Mutating a nanobody against NrdH-redoxin

The target is NrdH-redoxin from Actinomycetota: MTNPSDQQIEFYWRPGCPFCMTLERSLNKLNVPYAKRNIWENPADAAFVRSVANGNEVVPTVRIGGTSLVNPSAQQVVTTTNAELPGLLESPTQKSAGFRRRLRR

The starting nanobody, numbered sequentially rather than by an antibody scheme: QVQLQESGGGLVQAGGSLKLSCTASGLISSIGAMGWFRQIARKKREFVASINLNLGRINYLDSVKGRFIISRDDAKNTLYLQMNSLKPEDTAVYYCAARLKIIVRSGSDRLFYWGQGTQVTVSS

Predicted starting complex, target first:
Amino acid sequence: MTNPSDQQIEFYWRPGCPFCMTLERSLNKLNVPYAKRNIWENPADAAFVRSVANGNEVVPTVRIGGTSLVNPSAQQVVTTTNAELPGLLESPTQKSAGFRRRLRR
Amino acid sequence: QVQLQESGGGLVQAGGSLKLSCTASGLISSIGAMGWFRQIARKKREFVASINLNLGRINYLDSVKGRFIISRDDAKNTLYLQMNSLKPEDTAVYYCAARLKIIVRSGSDRLFYWGQGTQVTVSS
């Protein structure tokens, strides 16, 4: 059975993280939908990040389907999303972005 | 590191079929997804098909849906692409690609390990 989180982009971050702010700004500019996961608010989210970042709480970390990206660029997020969740990202030149974002804090 | 070796390309008449194979070696437990891309001369490499190895999710380029079938043999670490109802516009070098489960940015945006490619030529 597919976990609902495997159908969306999950953005792991913490308050005050400059790299997180930079990546978030880039993703928003590209109209990339994502669910935010604050690792300081949820121990399970911090544990997930440690499991993919050699035991460290490296943020930003982005999970897309079965792939985890540690400290990625926005281009890496877009390219991986097109491979893992085809159709989630609409081309701006072809049609308006009609994202169905499942709200997460 | 991961190594990929393709085989099965060749010349075929329009309407015919070919089956491509791609065998993975090296750190295969780190592979999260595999797929096929193709490159027509002087064009960018184009996604064709992929499979997520953990979730089983399969994706196809719209123009090949219903004609191409991706599959795998886990015991042989081999990915296949069955290409049916081939058209001359399917002529390209076909590349096997693998993506790791975990990708740590290391100064570049590279996401894939690639094979050397196999030529598929579809004559009219």
């Amino acid at each position: 059975m597919t976990n609902p989180s495997d159908q969306q982009i999950e953005f792991y971050w913490r308050p005050g993280c400059p790299f997180c702010m930079t990546l978030e700004r880039s993703l928003n500019k590209l109209n990339v939908p994502y669910a935010k996961r604050n690792i300081w608010e949820n121990p399970a989210d911090a544990a997930f990040v440690r499991s993919v970042a050699n035991g460290n709480e490296v943020v930003p970390t982005v999970r897309i389907g079965g792939t985890s990206l540690v400290n990625p660029s926005a281009q890496q997020v877009v390219t991986t999303t097109n491979a893992e969740l085809p159709g989630l990202l609409e081309s701006p030149t072809q049609k308006s972005a009609g994202f169905r974002r499942r709200l997460r804090r | 590191q991961v190594q990929l070796q393709e085989s099965g390309g060749g010349l075929v008449q329009a309407g015919g079929s070919l089956k491509l194979s791609c065998t993975a070696s090296g750190l295969i437990s780190s592979i999260g997804a595999m797929g096929w891309f193709r490159q027509i001369a002087r064009k960018k490499r184009e996604f064709v098909a992929s499979i997520n190895l953990n979730l089983g999710r399969i994706n196809y380029l719209d123009s090949v849906k219903g004609r191409f079938i991706i599959s795998r043999d886990d015991a042989k670490n081999t990915l296949y692409l069955q290409m049916n109802s081939l058209k001359p516009e399917d002529t390209a070098v076909y590349y096997c690609a693998a993506r790791l489960k975990i990708i740590v940015r290391s100064g570049s945006d590279r996401l894939f390990y690639w094979g050397q490619g196999t030529q598929v030529t579809v004559s009219s």

All structures and verdicts on binding here are computed, and none has been checked by experiment.

The first mutant is Arg99Ile + Leu100Pro, in CDR3. Arg99 hydrogen bonds to target Thr67 and forms a salt bridge with target Glu84, while Leu100 only grazes Thr67. The modelled interface improves, making this the running best. Ile99 rests against the same two residues, and binder Phe37, Phe47 and Ser50 gain contacts at target Ala83 or Pro86, though binder Asp109 loses its hold. Proline may stiffen the loop while isoleucine allows closer seating, but their effects cannot be separated.

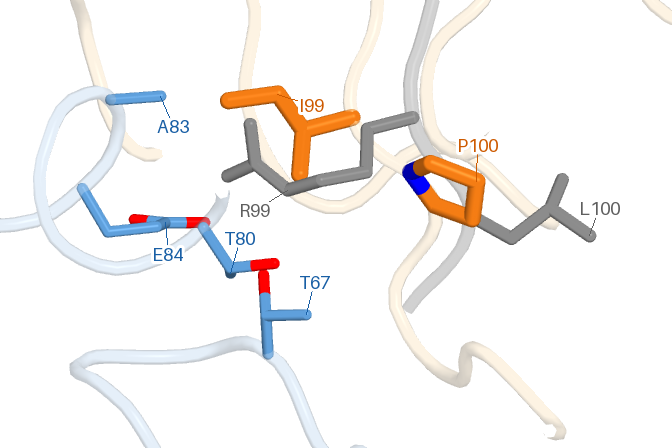
Arg99Ile + Leu100Pro, with old side chains gray, new ones orange, and target Thr67, Thr80, Ala83 and Glu84 blue. Dashes in these pictures mark polar contacts in a single prediction; a bond that most other predictions lack is treated as absent in the text.

Lys101Arg changes a residue whose backbone pairs with that of target Ser68. The predicted effect is negative, so lysine stays. Arginine makes the same backbone hydrogen bond, and the contacts do not explain the drop.

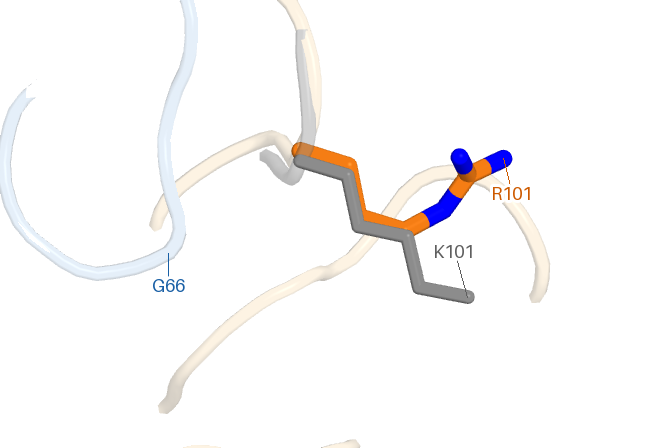
Lys101Arg beside target Gly66.

In Ser50Trp + Leu111Tyr, the outgoing serine hydrogen bonds to the backbone of target Ala83, and the leucine lies against target Gln76 and Thr79. The calculation strongly disfavors the pair. No reliable binding mode emerges, perhaps because one or both aromatic rings are too large to fit against this target helix.

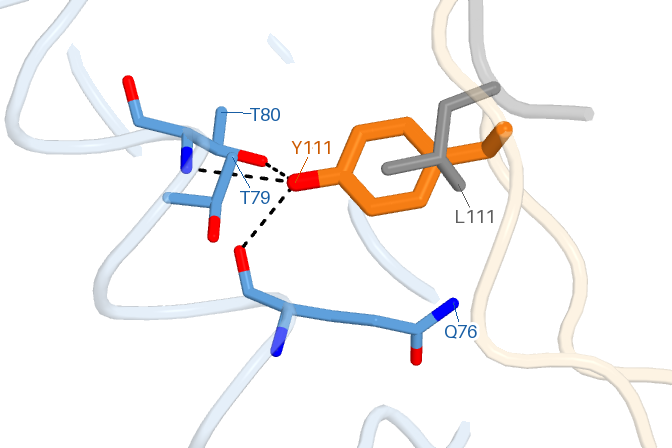
Leu111Tyr with target Gln76, Thr79 and Thr80.

Asn52Pro + Lys101Arg replaces a CDR2 asparagine that brushes target Gly66 and Glu84, along with the lysine paired with target Ser68. Predicted affinity falls. Pro52 has no lasting contact, Arg101 keeps the backbone bond, and binder Phe47 picks up target Ala83. Since Lys101Arg is unfavorable alone, the proline's share is unclear.

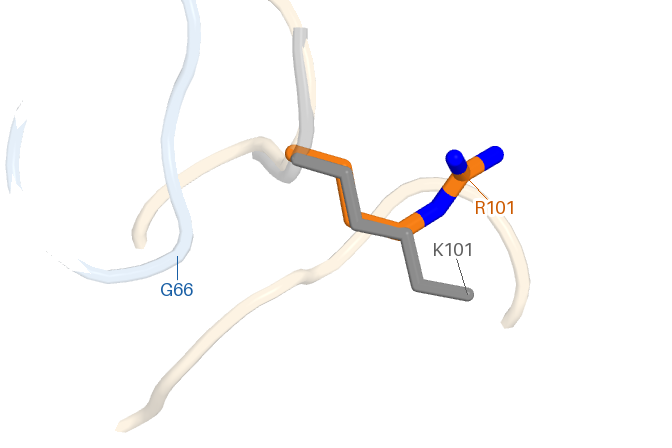
The Lys101Arg half of the pair, near target Gly66.

Ile103Thr + Arg105Gln alters the stretch of CDR3 that runs along a target strand. Ile103 touches target Thr67 and makes backbone bonds with Ser68 and Val70; Arg105 also pairs with Val70 and lies over target Asn71, Pro72 and Ser73. This is predicted to be very harmful, and the nanobody can no longer be placed with confidence. Backbone pairing may need support from the side chains, which here become smaller.

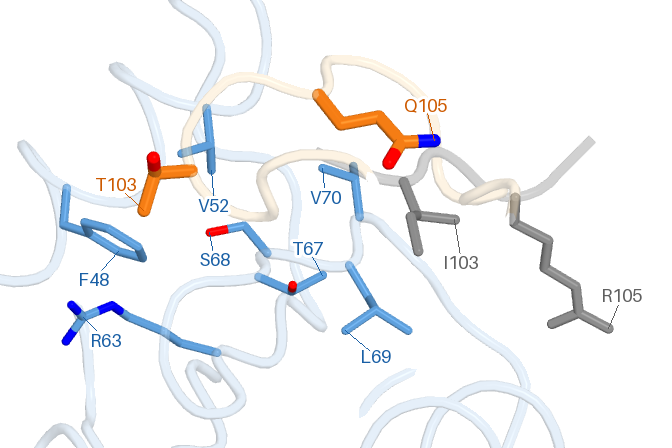
Ile103Thr + Arg105Gln laid onto the earlier design's pose, with target residues including Val52, Thr67, Ser68, Leu69 and Val70.

Next is Asn52Arg + Arg105Phe, again replacing the asparagine near target Gly66 and Glu84 and the arginine over target Asn71 to Ser73. Predicted affinity rises, and both mutations are carried forward. Arg52 meets target Gly66, hydrogen bonds to Thr67 and forms a salt bridge with Glu84, while binder Arg57 gains a bond to the backbone of target Gly65. Phe105 keeps the backbone pairing and reaches target Leu69 and Gln76. The new charge pair is a plausible contributor, though it is not tested alone.

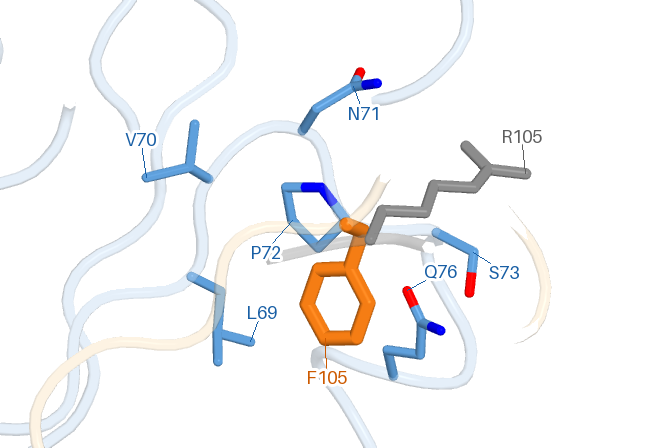
Arg105Phe among target Leu69 to Ser73 and Gln76.

Arg57Lys shortens a CDR2 side chain that hydrogen bonds to the backbones of target Asp6, Gly65 and Glu84 and pairs with the charge of Glu84. The modelled interface deteriorates. Lysine merely skims Asp6, and binder Arg52 loses its bond to target Thr67. Positive charge alone seems insufficient, probably because arginine's broad guanidinium group can reach several acceptors at once.

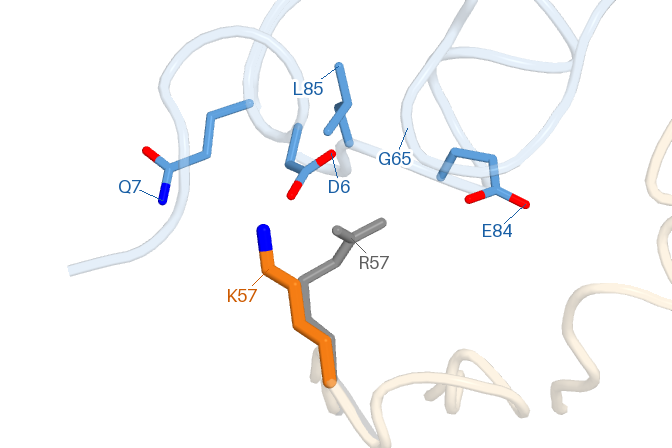
Arg57Lys with target Asp6, Gln7, Gly65, Glu84 and Leu85.

Asn59Ala trims a residue resting on target Pro86. It is predicted to be harmless but brings no gain, so the running best keeps asparagine. Alanine still touches the proline, suggesting that the amide is dispensable.

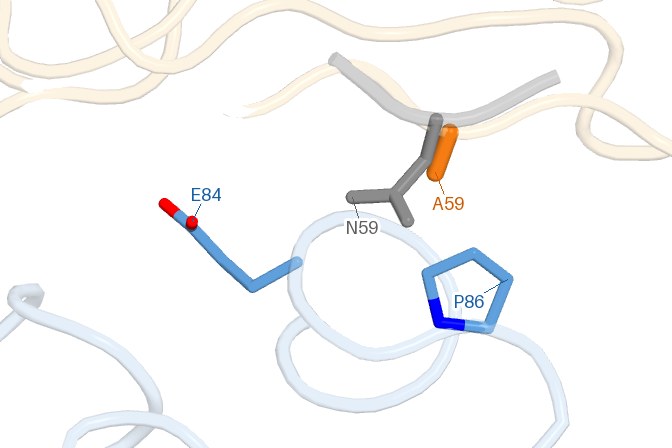
Asn59Ala near target Glu84 and Pro86.

Ala33Thr, in CDR1, replaces a methyl group that only just reaches target Glu84. The calculation favors it, and it joins the running best. Threonine both presses against Glu84 and hydrogen bonds to it, likely because its hydroxyl is a well-placed donor for the carboxylate. Nearby, binder Arg52 adds a salt bridge to target Asp6 and the backbone of binder Pro100 bonds to target Thr67, although Arg52 and Arg57 give up some hydrogen bonds.

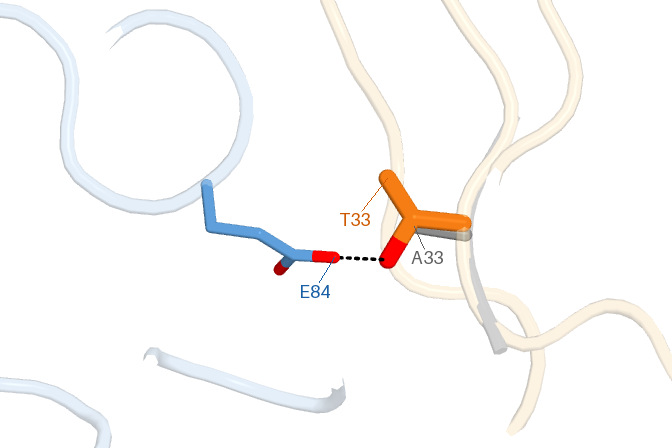
Ala33Thr next to target Glu84.

Ile102Val removes a carbon from the side chain touching target Val52. Predicted affinity is essentially unchanged, and isoleucine stays. Valine keeps the contact, so either branched hydrophobic residue seems adequate.

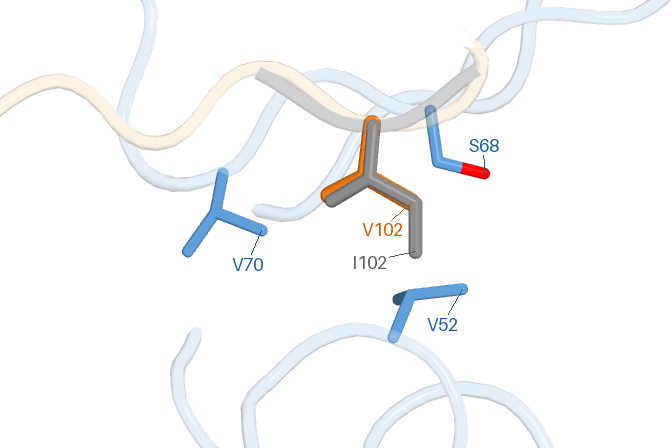
Ile102Val with target Val52, Ser68 and Val70.

Ser50Leu + Ile102Asn changes that same partner of target Val52, plus a serine now in only marginal contact with target Ala83. The predicted effect is strongly negative, with no dependable complex to inspect. Asparagine may suit the hydrophobic contact poorly, or leucine may crowd position 50, as tryptophan possibly does.

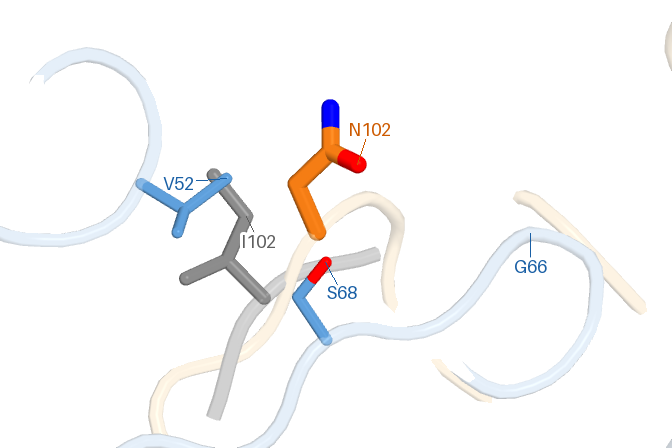
Ile102Asn with target Val52, Gly66 and Ser68.

In Val104Leu + Phe112Tyr, the original valine sits on target Val70 and the phenylalanine on target Thr79, Thr80 and Ala83. Predicted affinity falls sharply. Yet these contacts all persist, and tyrosine adds a hydrogen bond to the backbone of Thr79, so the contacts leave the loss unexplained.

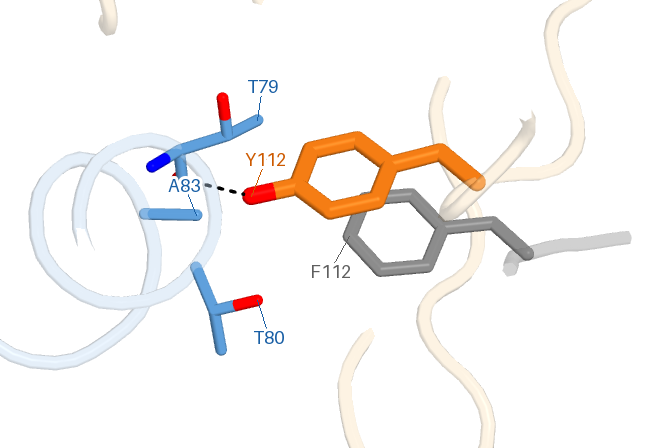
Phe112Tyr against target Thr79, Thr80 and Ala83.

Val104Thr + Phe105Arg replaces the valine on target Val70 and the ring covering target Leu69, Asn71, Pro72 and Gln76. The pair is predicted to be helpful and becomes the running best. Thr104 stays on Val70, while Arg105 keeps the backbone bond and touches target Asn71 and Ser73. Threonine, unlike leucine, shares valine's strand-friendly beta branching, which may preserve the fit, but the source of the gain is unclear. Phenylalanine is evidently not required at 105.

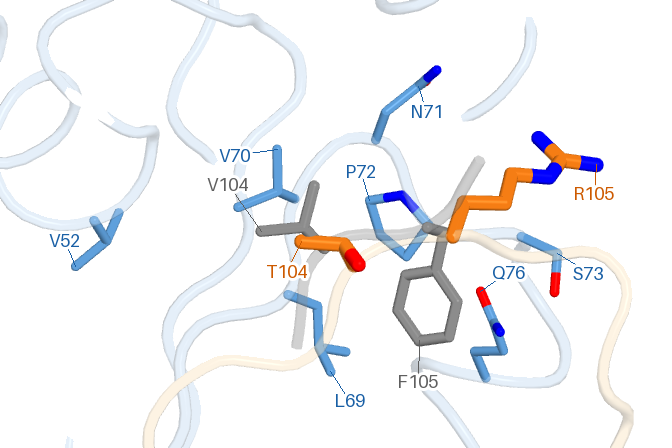
Val104Thr + Phe105Arg with target Val52, Leu69 to Ser73 and Gln76.

Pro100Tyr + Arg110Gln swaps a proline whose backbone bonds to target Thr67 and an arginine with no stable target partner. The modelled interface deteriorates badly. The nanobody docks differently, and neither new residue holds a contact. Losing proline's constraint on the loop could be responsible, though Arg110 may matter indirectly.

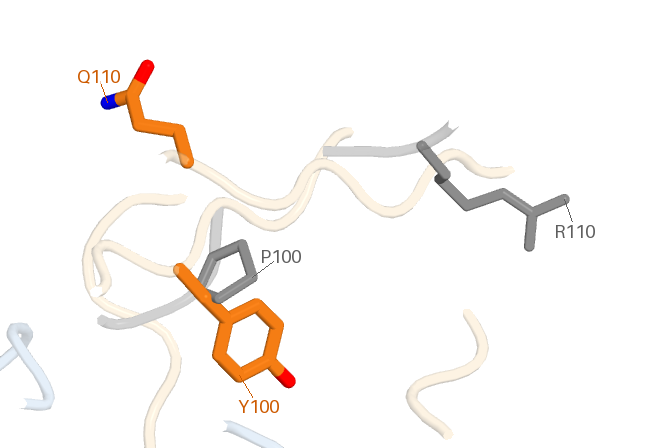
Pro100Tyr + Arg110Gln, with the old binder laid onto the new pose and no target residue near enough to draw.

Arg52Asn + Ile99Arg restores two starting residues. Arg52 currently bridges target Asp6 and Glu84 and lies along Gly65 and Gly66, while Ile99 touches target Thr67, Ala83 and Glu84. The calculation heavily disfavors this mutant. Asn52 bonds to the backbone of Gly65 and Arg99 regains its salt bridge with Glu84, but binder Phe37, Pro100 and Phe112 lose contacts as others form elsewhere. The positive charge seems better supplied from position 52, leaving 99 for hydrophobic packing.

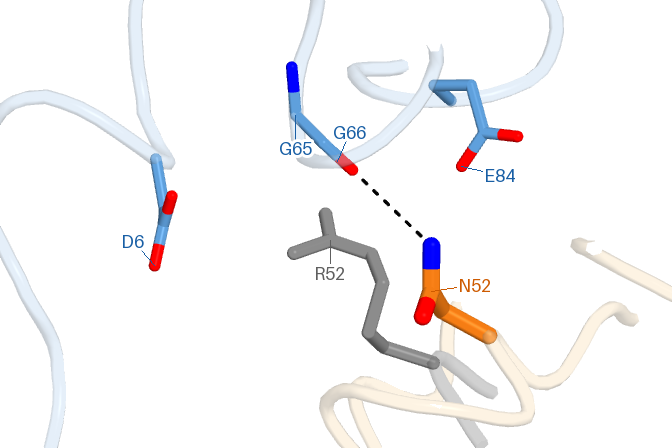
Arg52Asn with target Asp6, Gly65, Gly66 and Glu84.

Ile99Glu + Asp109Tyr changes the isoleucine between target Thr67, Ala83 and Glu84, and an aspartate without a persistent contact. It is predicted to be severely harmful, and no convincing docked arrangement results. Repulsion between the new glutamate and target Glu84 is a likely cause, though the tyrosine may contribute.

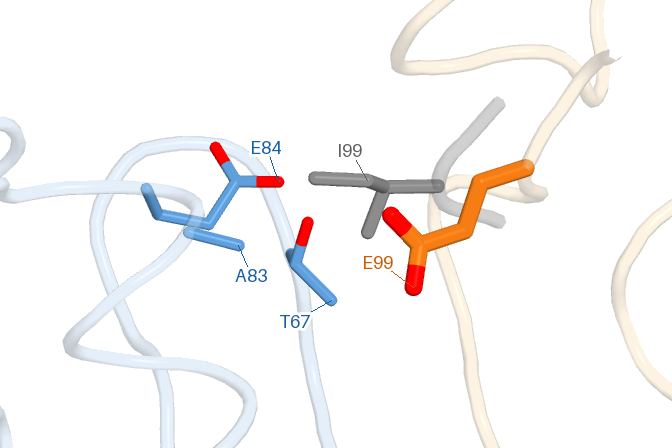
Ile99Glu with target Thr67, Ala83 and Glu84.

Gly32Arg + Leu111Met replaces a CDR1 glycine with no regular target contact and the leucine on target Gln76 and Thr79. Predicted affinity drops steeply. Arg32 bonds to the backbone of target Gly66 and methionine keeps leucine's partners, but binder Arg57 and Ile99 lose packing on target Asp6 and Thr67, respectively. The added arginine may displace its neighbors, or position 111 may need leucine's shape.

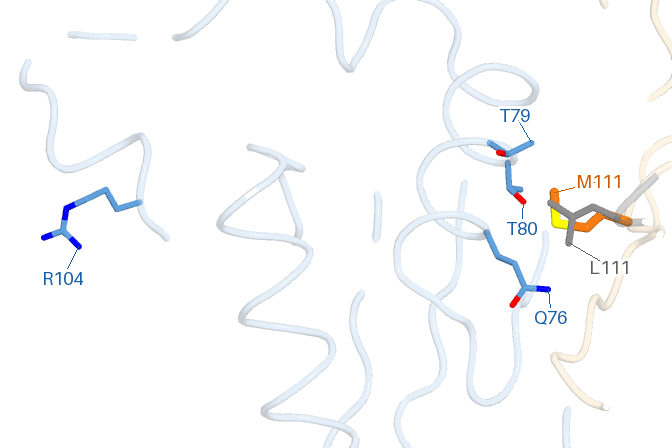
Leu111Met with target Gln76, Thr79, Thr80 and Arg104.

The best design overall is Ala33Thr + Asn52Arg + Arg99Ile + Leu100Pro + Val104Thr, with a confidently modelled interface that is predicted to be far better than the starting one.

Its sequence: QVQLQESGGGLVQAGGSLKLSCTASGLISSIGTMGWFRQIARKKREFVASIRLNLGRINYLDSVKGRFIISRDDAKNTLYLQMNSLKPEDTAVYYCAAIPKIITRSGSDRLFYWGQGTQVTVSS

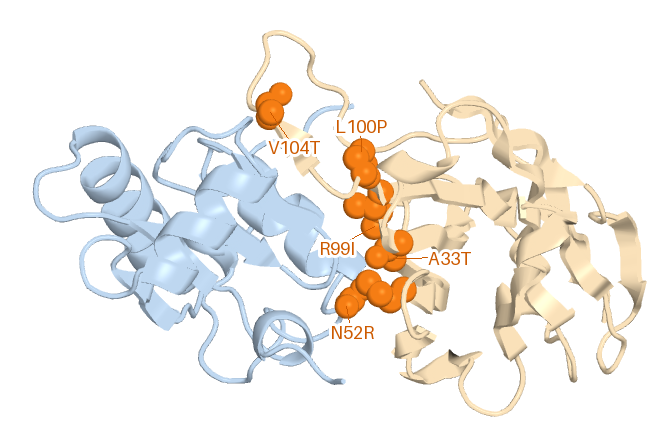
The final complex, with the target pale blue, the binder pale orange and side chains that differ from the start as orange spheres.

Against this target, the predictions favor a CDR3 whose residues 101, 103 and 105 pair through the backbone with target Ser68 and Val70. The preferred side chains along it are proline at 100, lysine at 101, isoleucine or valine at 102, isoleucine at 103, and threonine at 104 together with arginine at 105. On the target helix from Gln76 to Glu84, they favor hydrophobic cover from binder Phe37, Ile99, Leu111 and Phe112. Around the acidic target residues Asp6 and Glu84, they favor arginines at binder 52 and 57 and a small hydrogen bond donor at 33.

The calculation disfavors Arg57Lys and Lys101Arg individually, conservative as they look. The other warnings come from paired mutations and are less certain: bulk at binder 32 or 50, a charge at 99, polar residues at 102 or 103, leucine at 104, and replacing Pro100, Leu111 or Phe112.